# Fitting a minibinder to an ArsR family regulator

The surface this binder covers is mostly helical, with aromatic and aliphatic side chains interspersed with charged ones. It belongs to a DNA-binding transcriptional regulator of the ArsR family, from Pseudomonadota.

Target sequence: MSDPFRALADESRRLLLDRLFAENGQSLVKLCDGLAMSRQAVSKHLAILEAANLIAVRKSGREKRHYLNPVPLAKIVRRWIGKFEDVRLVALLDTEAKPPIKRPSAPSRRRRLPASVR

Starting binder, 66 residues in three helices: SSERDAALILLADSMPAAVRANPGATEEQVRRYYDRLAREAESPEAVRIIREGEERALEIIRRRQQ

Folding the sequences together gives this model.
Amino acid sequence: MSDPFRALADESRRLLLDRLFAENGQSLVKLCDGLAMSRQAVSKHLAILEAANLIAVRKSGREKRHYLNPVPLAKIVRRWIGKFEDVRLVALLDTEAKPPIKRPSAPSRRRRLPASVR
Amino acid sequence: SSERDAALILLADSMPAAVRANPGATEEQVRRYYDRLAREAESPEAVRIIREGEERALEIIRRRQQ
Repeated sequence: MSDPFRALADESRRLLLDRLFAENGQSLVKLCDGLAMSRQAVSKHLAILEAANLIAVRKSGREKRHYLNPVPLAKIVRRWIGKFEDVRLVALLDTEAKPPIKRPSAPSRRRRLPASVR
Repeated sequence: SSERDAALILLADSMPAAVRANPGATEEQVRRYYDRLAREAESPEAVRIIREGEERALEIIRRRQQ
């Protein structure tokens, strides 16, 4: 399976994914509309995204339509992004005084085993 | 892991739109958010992408203050 970081590291590819998130099922021509990129460059990026399983491509008549594949993105979001969602909400959306959602915890002290092995 | 860094750059990339949607967002809030993402990143390339996102988000706020 292709490395998701490599596929997502390019700003143009993230922009294309954002466009498909806002309106799924777009043709190459429609995706190019308003971009400062050639159709050849956009087509190359879409091929990279398809190879990484981040989009699916379907033929509809004479056109190919491009669809965001939510499965690999949802896996990444569920595993990692949830850890940081509280920070995003507190940073941008919490403008009212409210009790803290989480309480301070006294971490249990855990002692490593003595380094008597090896 | 590469999945961790992928998640971090997706979060970094989504913040400019969130700042556009929230006129009350401040530079301090944005810097705090991106500092947290950068601390969690494992590769220098992910850090650079996170900081690029931060620059875009801060620019949105600064244009409002003109």

Every structure and every effect on binding here is computed rather than measured, reflecting a prediction model's judgment of the interface. Each design is made from, and compared with, the best design so far.

## 1. What does R4K/L11F/S14A do?

Prediction: The combination is advantageous, and all three edits carry forward.

In binder helix 1, Phe11 keeps leucine's contacts with target Ile81 and Phe84 and adds Val77 and Trp80. Binder Lys4 still rests on target Trp80, while Ala14 gives up serine's hydrogen bonding to target Arg88. The larger ring plausibly fills a hydrophobic patch better, though its effect is not isolated.

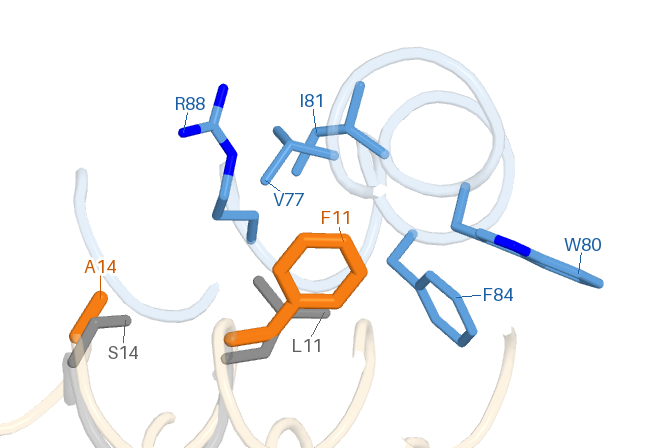
L11F and S14A near target Val77, Trp80, Ile81, Phe84 and Arg88, with old side chains gray, new ones orange and target residues blue. Dashes in these pictures mark polar contacts in a single prediction; a bond that most other predictions lack is treated as absent in the text.

## 2. How does D5K/A21R/E40H fare?

Prediction: These edits are severely damaging and are dropped.

Binder Lys5 and His40 retain their respective contacts with target Phe5 and Phe84, and binder Arg21 only grazes the target. The binder shifts, however, and its Arg36 and Leu37 come off target Phe84. The edits all remove negative charge or add positive charge, which may disturb the fit.

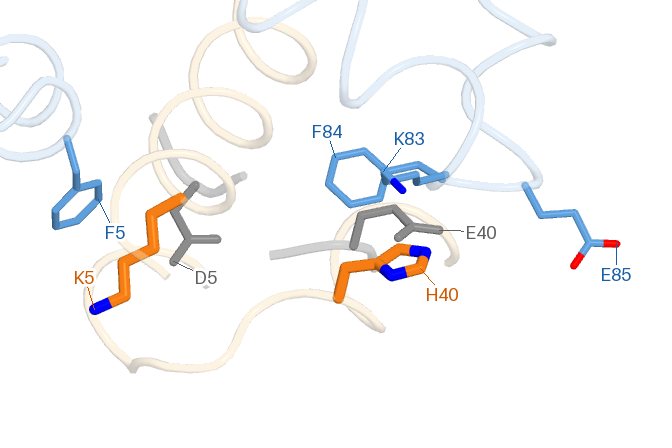
E40H and D5K with target Phe5, Lys83 and Phe84.

## 3. What about D5K/L10I?

Prediction: The pair is strongly damaging, so neither edit stays.

Binder Lys5 still meets target Phe5, and binder Ile10 adds contacts with target Ile76 and Val77. The contacts do not explain the loss, but the charge reversal D5K, shared with design 2, is a suspect.

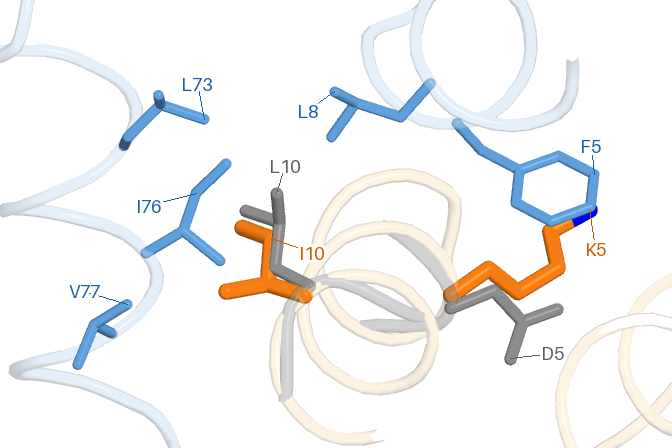
L10I and D5K with target Phe5, Leu8, Leu73, Ile76 and Val77.

## 4. What follows from R32K/E45A?

Prediction: This design is damaging and is set aside.

Binder position 32 has no lasting target contact with either side chain. In helix 3, Ala45 still touches target Phe5 but cannot form glutamate's salt bridge to target Arg6, the likelier cause of the setback.

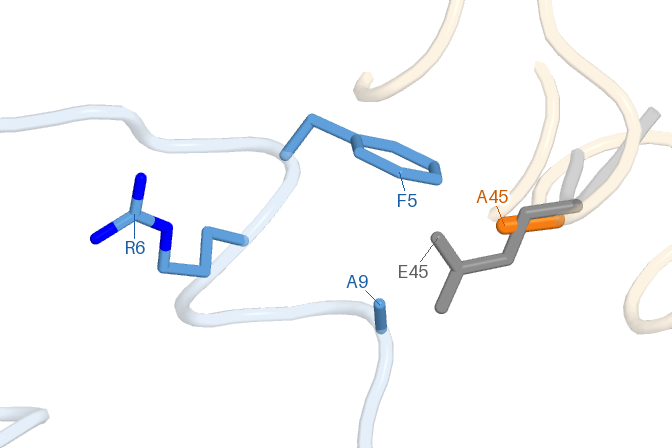
E45A beside target Phe5, Arg6 and Ala9.

## 5. How does K4M/A25F/R36D compare?

Prediction: The trio is severely damaging and is discarded.

The binder can no longer be placed reliably, so only the old contacts offer clues. Its Arg36, in helix 2, normally pairs with target Asp86, hydrogen-bonds to the Lys83 backbone and lies against Phe84 and Val87. An aspartate could repel Asp86, although the other edits may contribute.

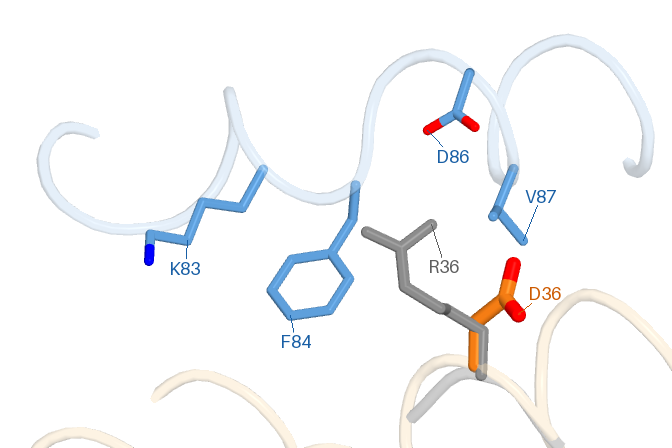
R36D laid onto the earlier pose, near target Lys83, Phe84, Asp86 and Val87.

## 6. What happens with I9K/R36Q/E45H?

Prediction: The effect is heavily damaging, and nothing is kept.

Again no dependable binding arrangement emerges. Binder Lys9 puts a charge where isoleucine meets target Phe5 and Leu8, and the other edits remove the salt-bridge partners of target Asp86 and Arg6. Any of these could matter.

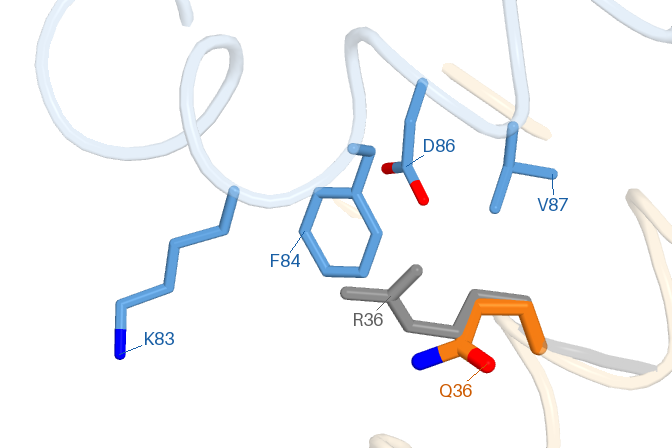
R36Q laid onto the earlier pose, beside target Lys83, Phe84, Asp86 and Val87.

## 7. Where does L10I/D13W lead?

Prediction: Together they are advantageous, giving a new best design so far.

Binder Asp13 forms a salt bridge with target Arg14 but sits near the like charge of target Asp18. Tryptophan instead lies against target Arg14, Leu17 and Asp18, and hydrogen-bonds to the last. Binder Ile10 adds target Ile76. Relieved repulsion and broader packing may together outweigh the lost salt bridge.

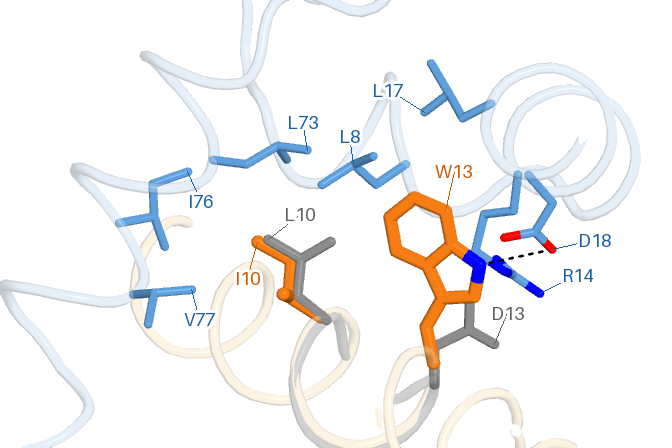
L10I and D13W with target Leu8, Arg14, Leu17, Asp18, Leu73 and Ile76.

## 8. What does A21R/E40H change?

Prediction: The pair is tolerated, with no clear gain, and is not adopted.

Binder His40 keeps contact with target Phe84, and binder Arg21 finds no steady partner. The binder shifts without evident cost. Since both edits also appear in design 2, suspicion of D5K grows, though the surrounding sequence now differs.

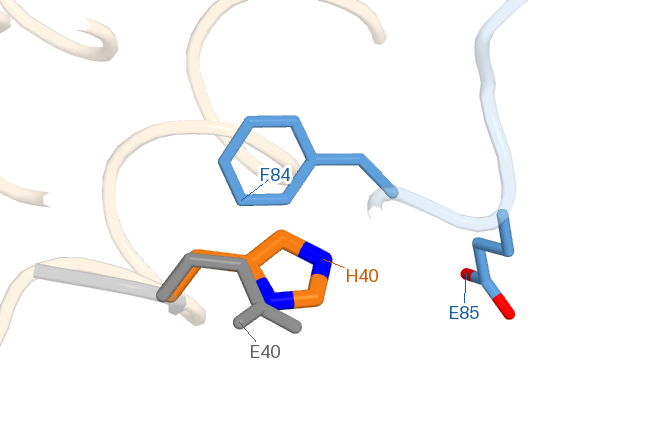
E40H beside target Phe84 and Glu85.

## 9. How does A14R/A21R/A46L fare?

Prediction: This set is advantageous, and all three edits are retained.

Two helix 1 alanines without steady contacts become arginines long enough to reach acidic partners. Binder Arg14 pairs with target Asp18 and leans on Phe21, while binder Arg21 pairs with target Glu96. Binder Leu46 keeps alanine's contact with target Phe5. The salt bridges plausibly help, but the binder also moves, so credit is hard to divide.

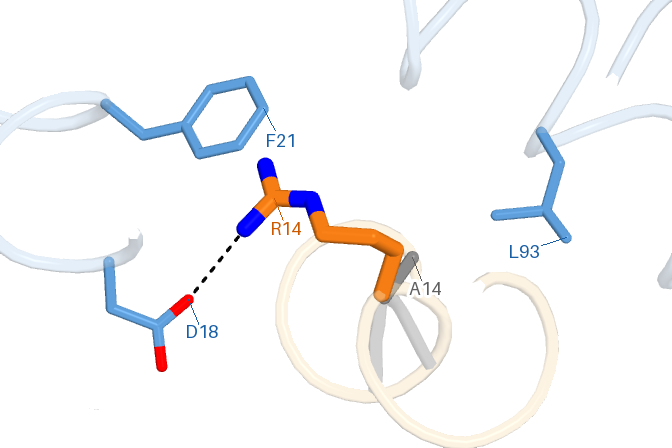
A14R with target Asp18, Phe21 and Leu93.

## 10. What about A18P/L46G/I49V?

Prediction: These changes are severely damaging and go no further.

The model finds no trustworthy placement. Beforehand, binder Ala18 touches target Leu92 and Glu96, while binder Leu46 and Ile49 cover target Phe5 and Ala9. Proline and glycine both tend to destabilize helices, so the fold itself may suffer.

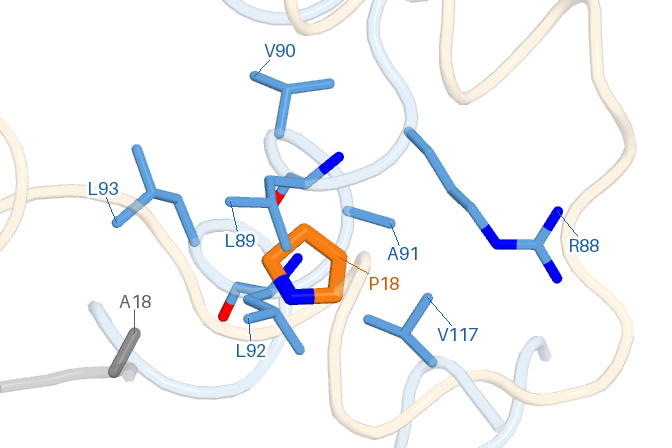
A18P laid onto the earlier pose, near target Leu89, Leu92 and Leu93.

## 11. What follows from R21L/E52D?

Prediction: The edits are tolerated, leaving the best design so far unchanged.

Binder Leu21 loses the salt bridge to target Glu96, while the shorter Asp52 withdraws a negative charge from target Glu11. These effects may cancel, or both may be small.

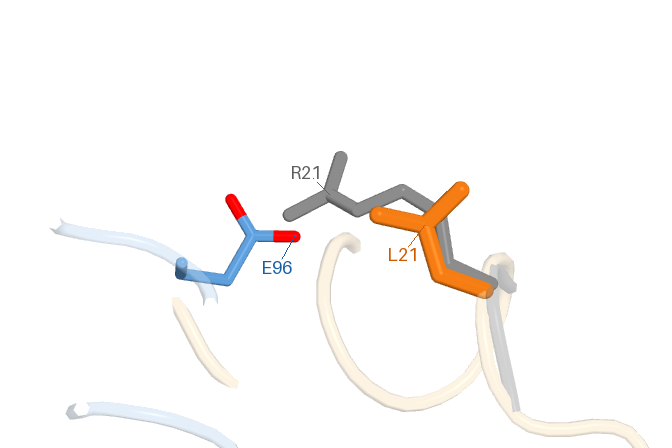
R21L beside target Glu96.

## 12. How does E3R/F11V/G24A compare?

Prediction: The result is damaging, and the edits are left behind.

Binder Glu3 pairs with target Arg79 and hydrogen-bonds to Trp80, whereas arginine loses both interactions and brings like charges together. Binder Val11 keeps only target Leu93 from phenylalanine's broad patch. Either loss could be responsible, while binder position 24 stays off the interface.

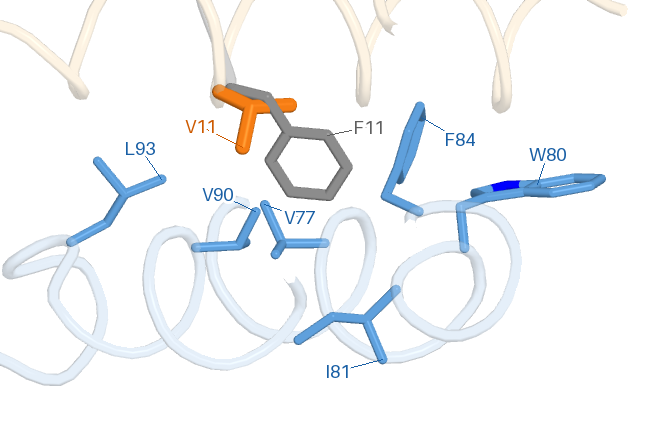
F11V with target Val77, Trp80, Ile81, Phe84 and Leu93.

## 13. What does K4R/L8V/R14D do?

Prediction: It is strongly damaging and is rejected.

Binder Asp14 loses arginine's contacts with target Asp18 and Phe21, and binder Val8 hardly reaches target Phe84. Binder Arg4 still meets target Trp80. Charge reversal and thinner packing are plausible causes, especially as binder Trp13 also loses target Leu8 and Phe21.

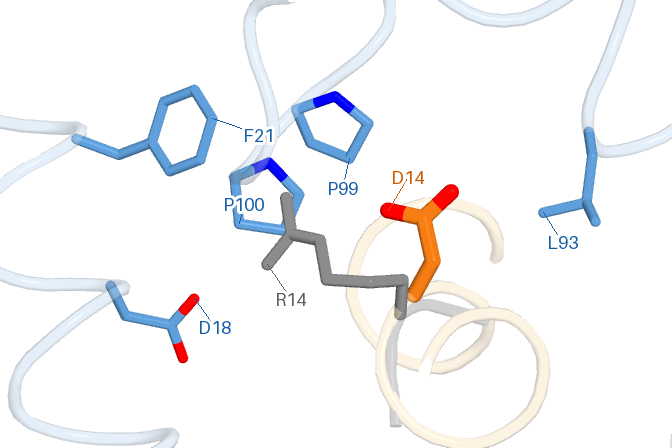
R14D with target Asp18, Phe21 and Pro100.

## 14. Where does E3G/A6S/E52F lead?

Prediction: The combination is heavily damaging, so it is abandoned.

No reliable complex is available to explain why. Glycine removes the binder side chain that engages target Arg79 and Trp80, and serine adds polarity where binder Ala6 meets target Pro4 and Phe5. The role of E52F is unclear.

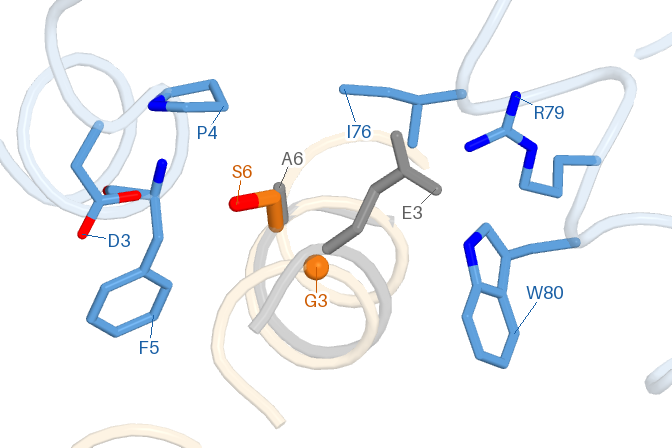
E3G and A6S laid onto the earlier pose, near target Pro4, Phe5, Arg79 and Trp80.

## 15. What happens with N22I/Y33V/R36Y?

Prediction: This design is damaging and is not carried forward.

Binder Tyr36 keeps target Phe84 but loses the Asp86 salt bridge and the Lys83 backbone hydrogen bond. Binder Val33 trades target Val90 for Arg88, and binder Ile22 still meets target Leu92. Losing arginine's polar contacts is a plausible cause, consistent with designs 5 and 6.

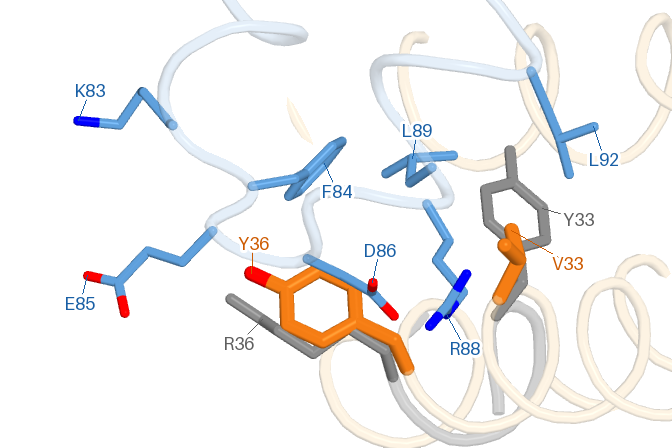
R36Y and Y33V with target Lys83, Phe84, Asp86, Arg88 and Leu89.

## 16. What does I9V/A25Q/Q29I change?

Prediction: The set is tolerated, with little net difference, and is not kept.

Binder Val9 loses target Ala9 but preserves hydrophobic contact with Phe5 and Leu8. Binder positions 25, 29 and 30 lose touch with target Leu89, suggesting those contacts are peripheral.

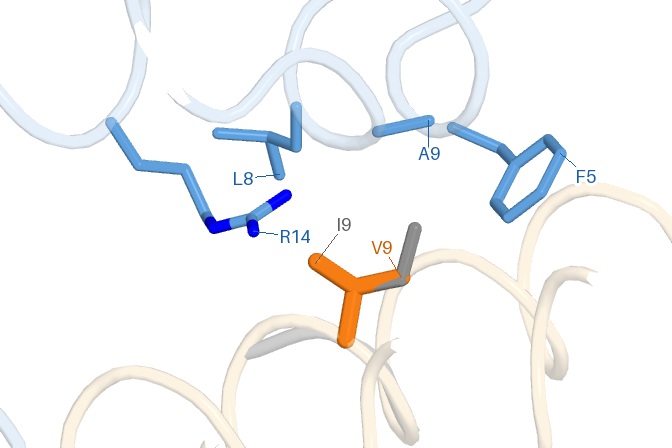
I9V with target Phe5, Leu8 and Ala9.

## What does this target want from a binder?

Design 9 is the overall best, with predicted binding far better than the start. It carries R4K/L10I/L11F/D13W/S14R/A21R/A46L.

Final sequence: SSEKDAALIIFAWRMPAAVRRNPGATEEQVRRYYDRLAREAESPELVRIIREGEERALEIIRRRQQ

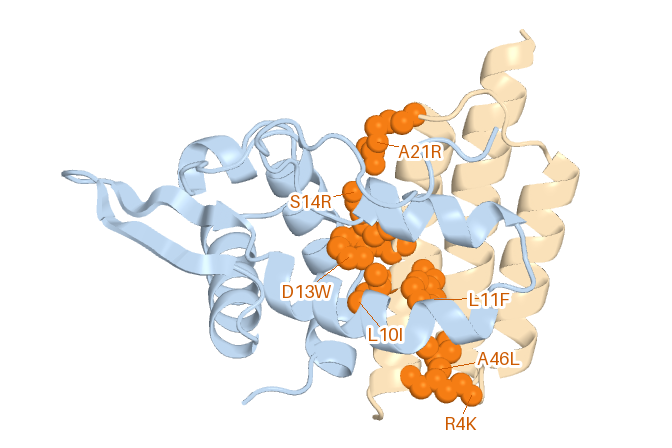
The final complex, with the target pale blue, the binder pale orange and side chains that differ from the start as orange spheres.

The predictions favor a broad hydrophobic face on binder helix 1. Its Phe11 covers the patch around target Trp80 and Phe84, and its Trp13 reaches target Leu17 and Phe21. Aliphatic side chains at binder positions 8 to 10 support them, while binder Leu46 and Ile49 cover target Phe5 and Ala9.

Around that face, they favor complementary charges: binder Glu3, Arg14, Arg36 and Glu45 opposite target Arg79, Asp18, Asp86 and Arg6, respectively. Binder positions 21, 29 and 40 appear more forgiving.

They disfavor removing or reversing those four charges, lysine at binder position 5, a small side chain at 11, and proline or glycine within the contacting helices. Because the edits come in groups, each single-position preference remains an inference.